Biochemist: The target is a Beta/Gamma crystallin from Streptomycetaceae, possibly one domain of the full sequence, and the binder is a nanobody. Both chains are numbered sequentially, not by an antibody scheme.
Target sequence: MRIRTRRLTAGLFSAALVGSALAIAPTAQAQAPAAAASCYDFAIPYTKDAGDVDLPVGRLFSTSTACADINIKPNTNRYIKVCFETQGRLDCQANYTLAYAGQWNTIATNVRDGALFVFSFRSDARSTGSWAA
Starting binder sequence: QVQLVESGGGLVQPGGSLRLSCAASGSISRFYFVGWYRQAPGEQRESVASMLGQGITKYADSVKGRFTISRDNAKNTVALQMNSLKPEDTAVYYCHALRLRYGEQEDYWGQGTQVTVSS

Folding the sequences together gives this model.
Amino acid sequence: MRIRTRRLTAGLFSAALVGSALAIAPTAQAQAPAAAASCYDFAIPYTKDAGDVDLPVGRLFSTSTACADINIKPNTNRYIKVCFETQGRLDCQANYTLAYAGQWNTIATNVRDGALFVFSFRSDARSTGSWAA
Amino acid sequence: QVQLVESGGGLVQPGGSLRLSCAASGSISRFYFVGWYRQAPGEQRESVASMLGQGITKYADSVKGRFTISRDNAKNTVALQMNSLKPEDTAVYYCHALRLRYGEQEDYWGQGTQVTVSS
């Protein structure tokens, strides 16, 4: 649960940090070293039900600014590819990538922020894990 | 394997309204796109309205503000409310749906329903 104390932002942040900028360390941390701190820290758990090959079914995930790539960490080995939404169509990668269980696997690289996509699994066996994009 | 059947077409006067309905034989919650296309005699089929998965809608410029696409996942139907109809809206209207099967797109089309706008 995110707590948002919204009291003082009323206009100051724009030039913000100007102010007082207080500033502070926040900006310094903005270059935060942690690719791990940004991309994988916000990984989302998933369950793909048996009988399904798409994740999610009938809906699309969106990439974020936290990751440059589309990544997945399944609990069992899976062949996975990504399909992107482009102008009312779904454009799928030509080949599956073997995603190894228990570790992060990059399925698509250098993906723009806010891209809409779906994972397509080669197997309809149930799969669980996490994804980060 | 999925069948789409349109209904609700007919003859209407300019300025009138019609509501098209598309019934699917399977769950429409599995489709990534649902939408309506139309084709007038001698013309190419064109997109009229579409809905991307989670409800993001797009409309052809010629129908914006007059047509509204909606879907009812519980009833497996997609509808097109058409208001302020004009003679140039006369066409056969086709229901369209798109899903993935093993990383490949599958398009499904209804047989079409005629809409005629004429005084």
How does the starting design sit?

Structural biologist: All three CDR loops take part. In CDR1, binder Arg30 forms a salt bridge with target Asp52, Phe33 covers Glu85 to Leu90, and Tyr32 lies across Val57, Gly58, Leu60, Leu90 and Val118 while hydrogen-bonding to Asp54 and to the backbone of Pro56 and Gly58. In CDR2, Leu52 meets Leu60 and Glu85, and Gln54 meets Arg59. In CDR3, Leu98, Leu100 and Gln105 gather around Leu90, Tyr102 touches Val53 and Arg122, and Asp107 pairs with Arg89. Keep in mind that these complexes, and every verdict on binding, come from modelling and not from experiment.

Biochemist: The first round pairs two neighbouring CDR3 substitutions, Y102D/G103D. What happens?

Structural biologist: The pair is predicted to diminish binding, so the starting design remains the reference. Asp102 loses Tyr102's contacts with Val53 and Arg122, along with a backbone hydrogen bond to Tyr96. Asp103 gains a salt bridge with Lys81 but gives up Gly103's backbone hydrogen bond to Ser120. Perhaps the new charge pair cannot repay the lost aromatic surface, though the two changes can't be separated here.

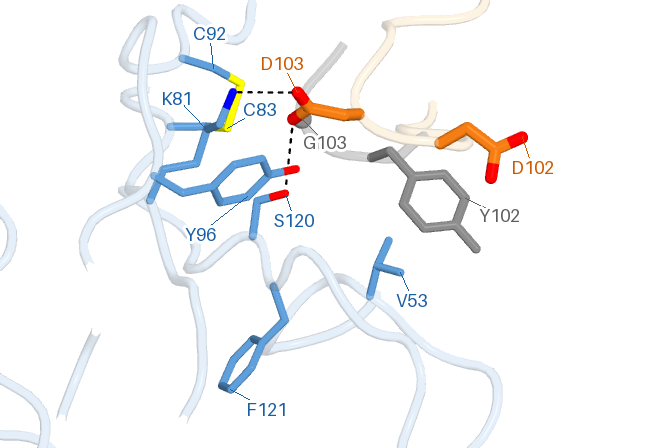
Close-up of Y102D/G103D, with the old side chains gray, the new ones orange and the target's residues, including Val53, Lys81, Tyr96 and Ser120, blue. These views use one predicted model apiece and draw its polar contacts as dashes; the discussion ignores those that don't recur across predictions.

Biochemist: Next is Y32A, alone, in CDR1.

Structural biologist: A large predicted loss, and the reference stands. Tyr32 is the broadest contact in CDR1, and Ala32 merely grazes Gly58. Lys58 picks up a salt bridge with Glu85 and Leu100 reaches Val118, but neither seems to compensate. The likely reason is size: a methyl group can't fill the space of a phenol ring, nor can it hydrogen-bond.

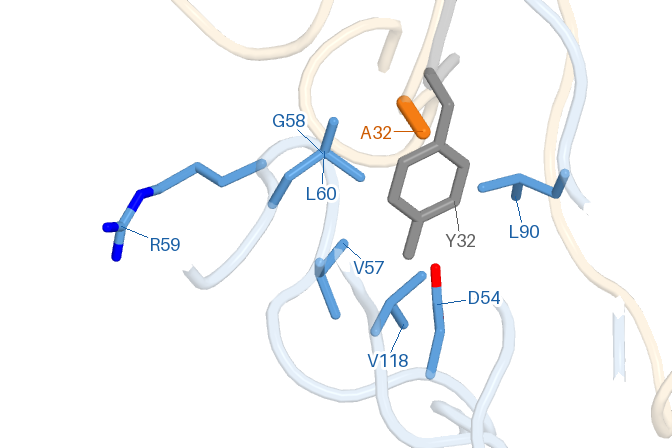
Close-up of Y32A with target residues Asp54, Val57, Gly58, Arg59, Leu60, Leu90 and Val118.

Biochemist: The same position comes up again in Y32V/D107E, which also lengthens an acid in CDR3.

Structural biologist: The modelled interface deteriorates badly, and the reference is unchanged. Val32 still touches Gly58, Leu60 and Leu90, but the hydrogen bonds to Asp54, Pro56 and Gly58 are gone. Glu107 keeps the salt bridge with Arg89, which makes position 32 the likelier source of trouble. That remains an inference, since the two were changed together.

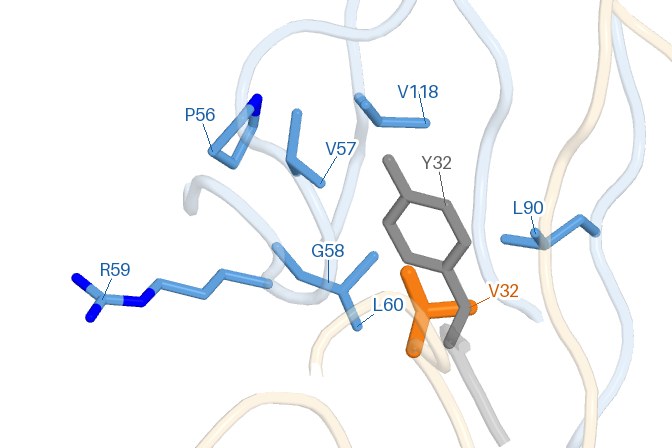
Close-up of Y32V with target residues Pro56, Val57, Gly58, Arg59, Leu60, Leu90 and Val118.

Biochemist: What about L100I in CDR3, which swaps one greasy side chain for its isomer?

Structural biologist: It is predicted to diminish binding severely, so Leu100 stays in the reference. Ile100 still rests against Cys83 and Leu90 and adds Cys92, losing only Asp54. Those contacts don't account for so large a drop. Isoleucine branches right beside the backbone, so a shape mismatch is possible, but the model doesn't demonstrate one.

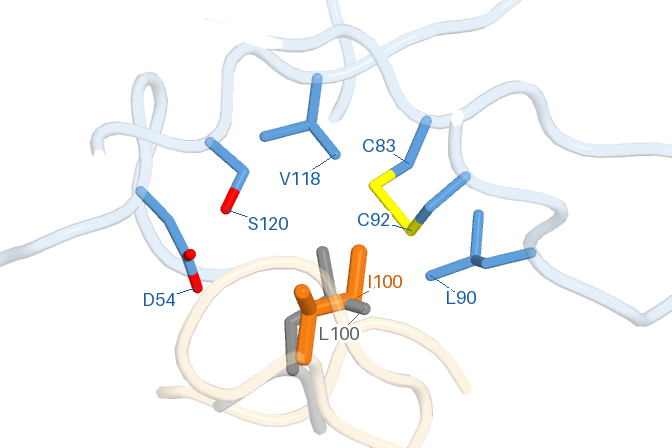
Close-up of L100I with target residues Asp54, Cys83, Leu90, Cys92, Val118 and Ser120.

Biochemist: Back in CDR1, the substitution is F33M.

Structural biologist: Predicted binding is essentially unchanged, and the reference is kept. Phe33 spans Glu85, Gly88, Arg89 and Leu90, whereas Met33 holds on to Gly88 alone. Gln105 gains contact with Arg89, while Tyr102 loses its backbone hydrogen bond to Tyr96. It appears that much of the phenylalanine's contact is worth little here.

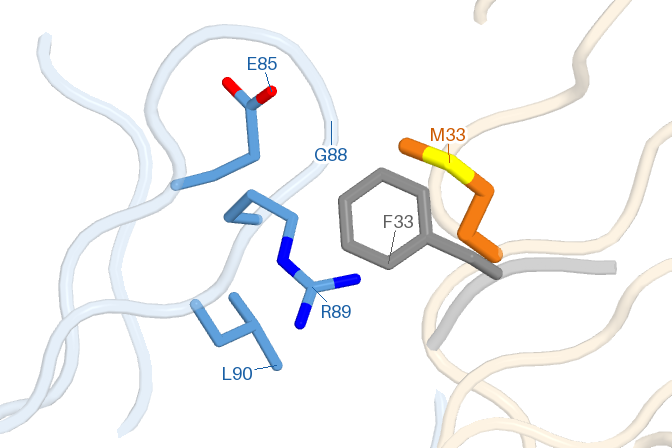
Close-up of F33M with target residues Glu85, Gly88, Arg89 and Leu90.

Biochemist: Then Q105F puts an aromatic ring into CDR3.

Structural biologist: The modelled interface deteriorates, and the reference holds. Gln105's side chain hydrogen-bonds to the backbone of Leu90. Phe105 cannot do that, although it does rest against Cys83, Leu90 and Cys92. Tyr32 and Leu100 both lose their contact with Leu90, perhaps because the bulkier ring takes up that space.

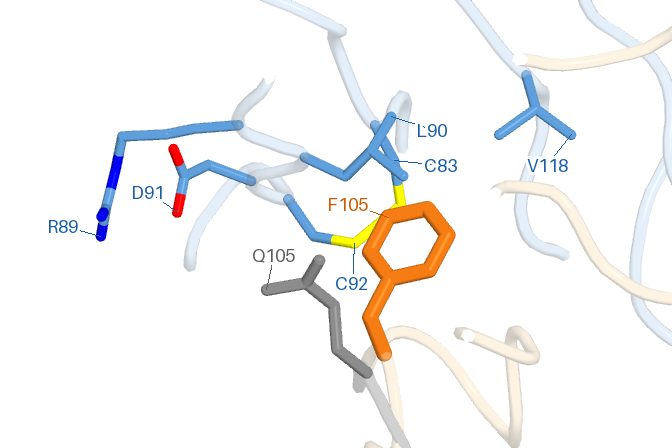
Close-up of Q105F with target residues Cys83, Arg89, Leu90, Asp91, Cys92 and Val118.

Biochemist: Position 100 returns with L100T.

Structural biologist: Another predicted loss, so leucine remains. Thr100 trades contact with Cys83 and Leu90 for a hydrogen bond to Asp54. Meanwhile Tyr32 loses its own hydrogen bond to Asp54 and the one to the backbone of Pro56. A small polar group probably suits this greasy patch less well than leucine does.

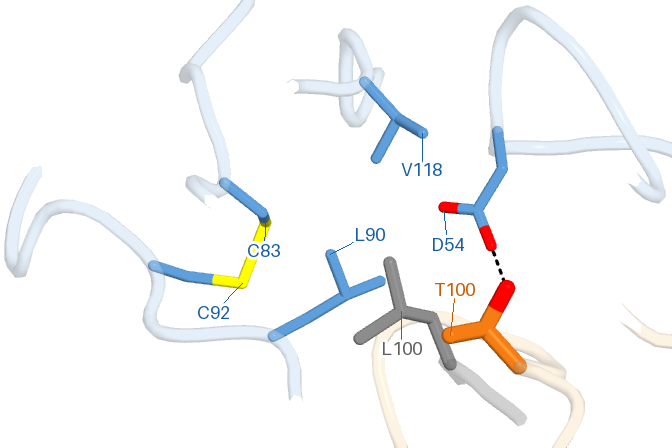
Close-up of L100T with target residues Asp54, Cys83, Leu90, Cys92 and Val118.

Biochemist: S29W/G103D joins a CDR1 change to an aspartate already seen in CDR3.

Structural biologist: This pair is predicted to diminish binding, and the reference carries on. Ser29 only brushes Val57 and Gly58; Trp29 settles against Val57. Asp103 again pairs with Lys81 and again costs the backbone hydrogen bond to Ser120. Tyr102's backbone bond to Tyr96 and Tyr32's bond to the Gly58 backbone vanish too. Added bulk and charge may be disturbing better contacts nearby, but the blame can't be divided.

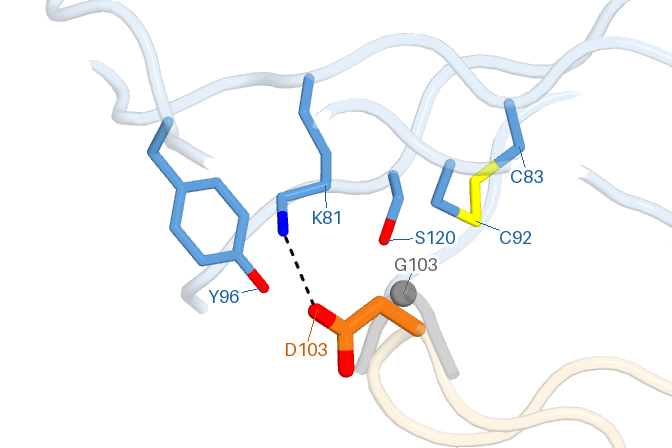
Close-up of G103D with target residues Lys81, Cys83, Cys92, Tyr96 and Ser120.

Biochemist: Now K58R, in CDR2.

Structural biologist: Here there is a predicted gain, and Arg58 enters the reference. Lys58 lies near Glu85 and Gly88 without engaging either firmly, while Arg58 forms a salt bridge with Glu85. The backbone hydrogen bond from Tyr102 to Tyr96 is lost along the way. Both side chains are positive, so the benefit may come from arginine's larger, flatter head holding the acid more steadily.

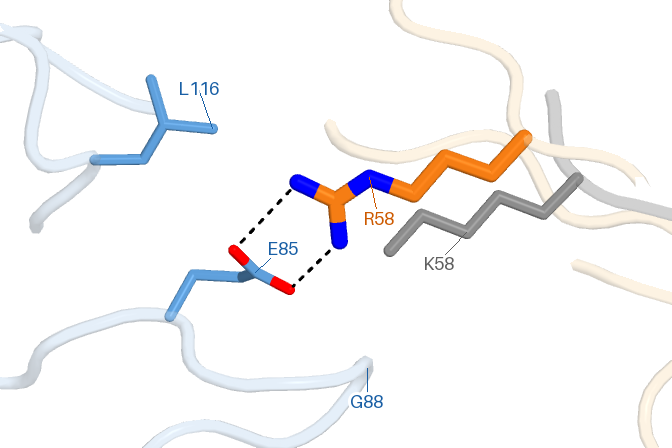
Close-up of K58R with target residues Glu85, Gly88 and Leu116.

Biochemist: With Arg58 in place, S29T adds one methyl group in CDR1.

Structural biologist: The substitution is predicted to boost binding, so the reference now carries Thr29 as well as Arg58. The contacts say little about why. Thr29 skims Val57 and Gly58 just as Ser29 does. Elsewhere, Gln54's side chain gains a hydrogen bond to the backbone of Leu60, and Leu52 loses Glu85.

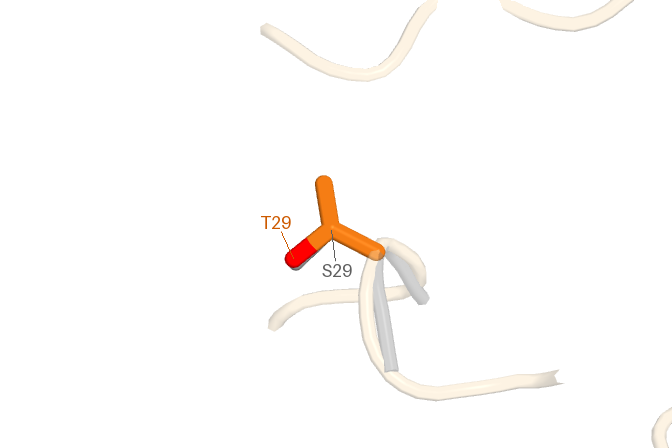
Close-up of S29T, where no target residue is close enough to be drawn.

Biochemist: How does Y102I fare in CDR3?

Structural biologist: Very poorly: a large predicted loss, with Tyr102 retained. Ile102 still touches Val53 and even adds Arg122, so local contact isn't the explanation. The damage shows up nearby, where Gly103 loses its backbone hydrogen bond to Ser120 and Asp107 its salt bridge with Arg89. Tyrosine may help hold CDR3 in shape, though that is only an inference.

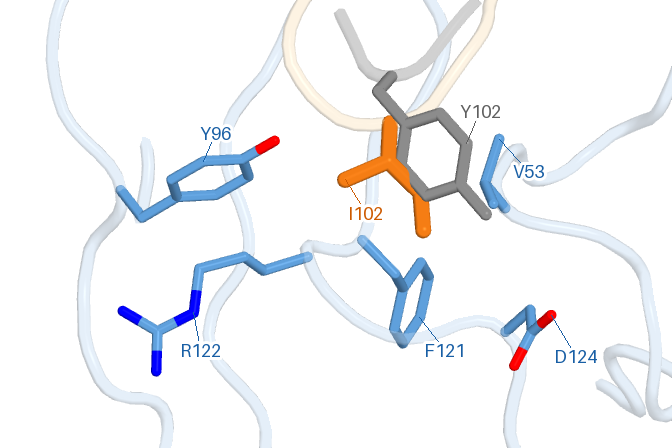
Close-up of Y102I with target residues Val53, Tyr96, Phe121, Arg122 and Asp124.

Biochemist: F33W/Y102H alters an aromatic residue in each of two loops.

Structural biologist: The modelled interface deteriorates, and the reference is untouched. Trp33 keeps Gly88 but loses Glu85 and Leu90, and His102 hardly reaches Val53. Tyr32 also loses its hydrogen bonds to Asp54 and to the Pro56 backbone. Tryptophan's extra size may be awkward here, but histidine could equally be at fault.

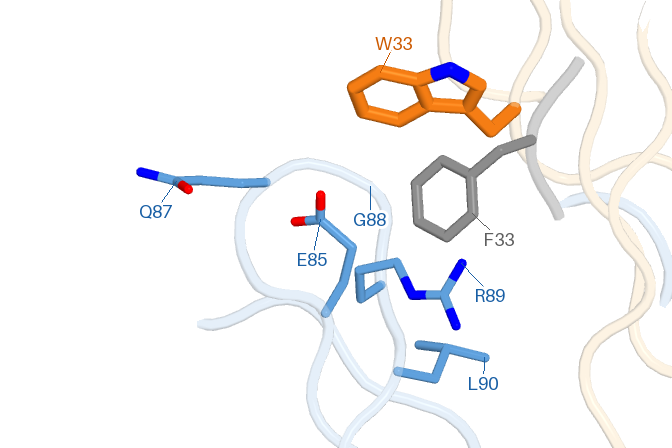
Close-up of F33W with target residues Glu85, Gln87, Gly88, Arg89 and Leu90.

Biochemist: R30M/R58Y removes two arginines at once.

Structural biologist: Predicted binding stays level, and the reference keeps both arginines. Met30 gives up the salt bridge with Asp52, and Tyr58 gives up the one with Glu85, only skimming Glu85 and Leu116. Phe33 gains Arg89, but Tyr32 loses its hydrogen bond to Asp54. On contacts alone one would expect a decline, so the even result is unexplained.

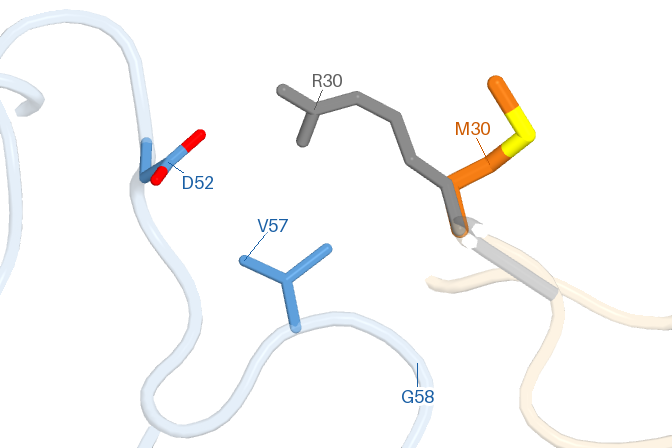
Close-up of R30M with target residues Asp52, Val57 and Gly58.

Biochemist: Q54F/L100V touches CDR2 and CDR3 together.

Structural biologist: The pair brings a large predicted loss, and neither change is kept. Phe54 finds no lasting contact, whereas Gln54 meets Arg59 and hydrogen-bonds to the backbone of Leu60. Val100 holds Leu90 but loses Asp54 and Cys83, plausibly because it is shorter than leucine. The shares of blame are unknown.

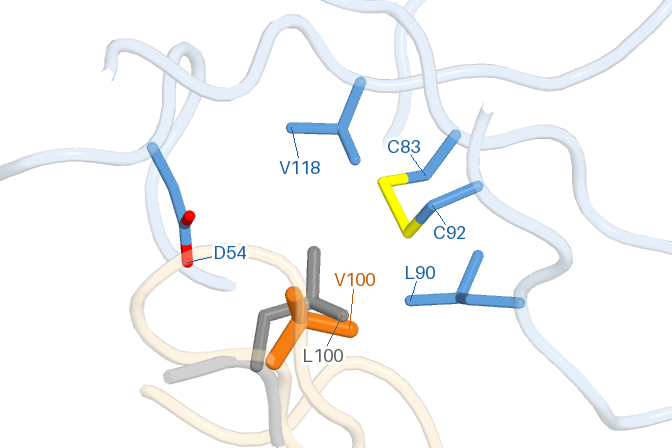
Close-up of L100V with target residues Asp54, Cys83, Leu90, Cys92 and Val118.

Biochemist: R30D/L98R reverses a charge in CDR1 and introduces one in CDR3.

Structural biologist: It is predicted to diminish binding, so the reference persists. Asp30 loses the salt bridge with Asp52, as expected when acid faces acid. Arg98 hydrogen-bonds to the backbone of Gly88 but sits close to Arg89, another positive charge, and no longer covers Leu90. Unfavourable charge is the natural suspect at both sites, though neither is tested alone.

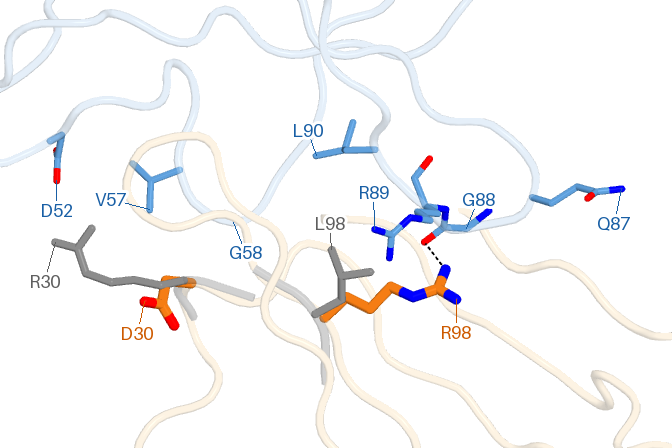
Close-up of R30D/L98R with target residues Asp52, Val57, Gly58, Gln87, Gly88, Arg89 and Leu90.

Biochemist: F33V/R58Y brings tyrosine back to position 58, this time beside a smaller residue 33.

Structural biologist: The modelled interface improves, and both changes enter the reference. Val33 keeps only Gly88. Tyr58 replaces the salt bridge with a hydrogen bond to Glu85 and also rests against Gln87 and Gly88, a fuller engagement than it shows beside Met30. Backbone hydrogen bonds appear from Tyr102 to Tyr96 and from Gly103 to Lys81, while Tyr32 loses Asp54. The smaller valine may make room for the tyrosine, but the pair has to be credited jointly.

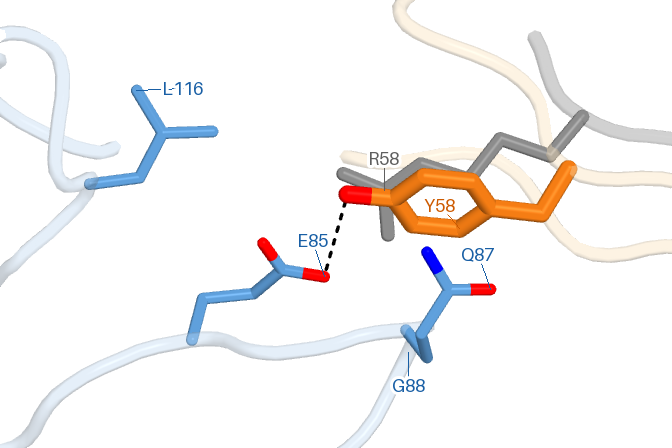
Close-up of R58Y with target residues Glu85, Gln87, Gly88 and Leu116.

Biochemist: That is the last round. Which design stands as the best?

Structural biologist: The current reference, which carries S29T, F33V and K58Y relative to the start. Its predicted gain over the starting design is large, and its modelled pose is confident.
Final binder sequence: QVQLVESGGGLVQPGGSLRLSCAASGSITRFYVVGWYRQAPGEQRESVASMLGQGITYYADSVKGRFTISRDNAKNTVALQMNSLKPEDTAVYYCHALRLRYGEQEDYWGQGTQVTVSS

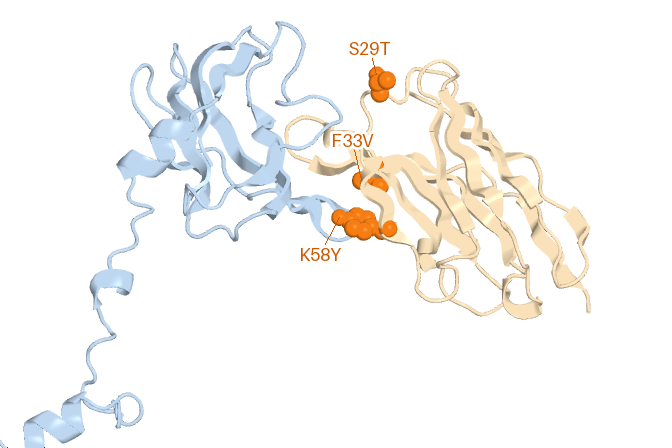
The whole final complex, with the target pale blue, the binder pale orange and the side chains that differ from the start shown as orange spheres.

Biochemist: So what does this target want from a binder?

Structural biologist: The predictions favor a large aromatic residue with a hydroxyl at 32, lying over Val57, Leu60, Leu90 and Val118; alanine fails badly alone, and valine does in a pair. They favor leucine at 100: isoleucine and threonine each lose alone, and valine loses in a pair. All three branch beside the backbone, which may matter.

At 58, the aim is a side chain that engages Glu85. Arginine beats lysine alone, and tyrosine succeeds beside Val33 but only breaks even beside Met30. Position 33 is tolerant, with methionine neutral and valine part of a winning pair.

In CDR3, Tyr102 is worth keeping, as is Gln105 for its hydrogen bond to the Leu90 backbone. Gly103 looks preferable to aspartate, which appears only in losing pairs despite reaching Lys81. Asp107 suits Arg89.

What to avoid is trimming Tyr32 or trading greasy contact at Leu90 for polarity. More tentatively, avoid placing positive charge beside Arg89 or negative charge beside Asp52. Threonine at 29 is favored too, for reasons the contacts don't reveal.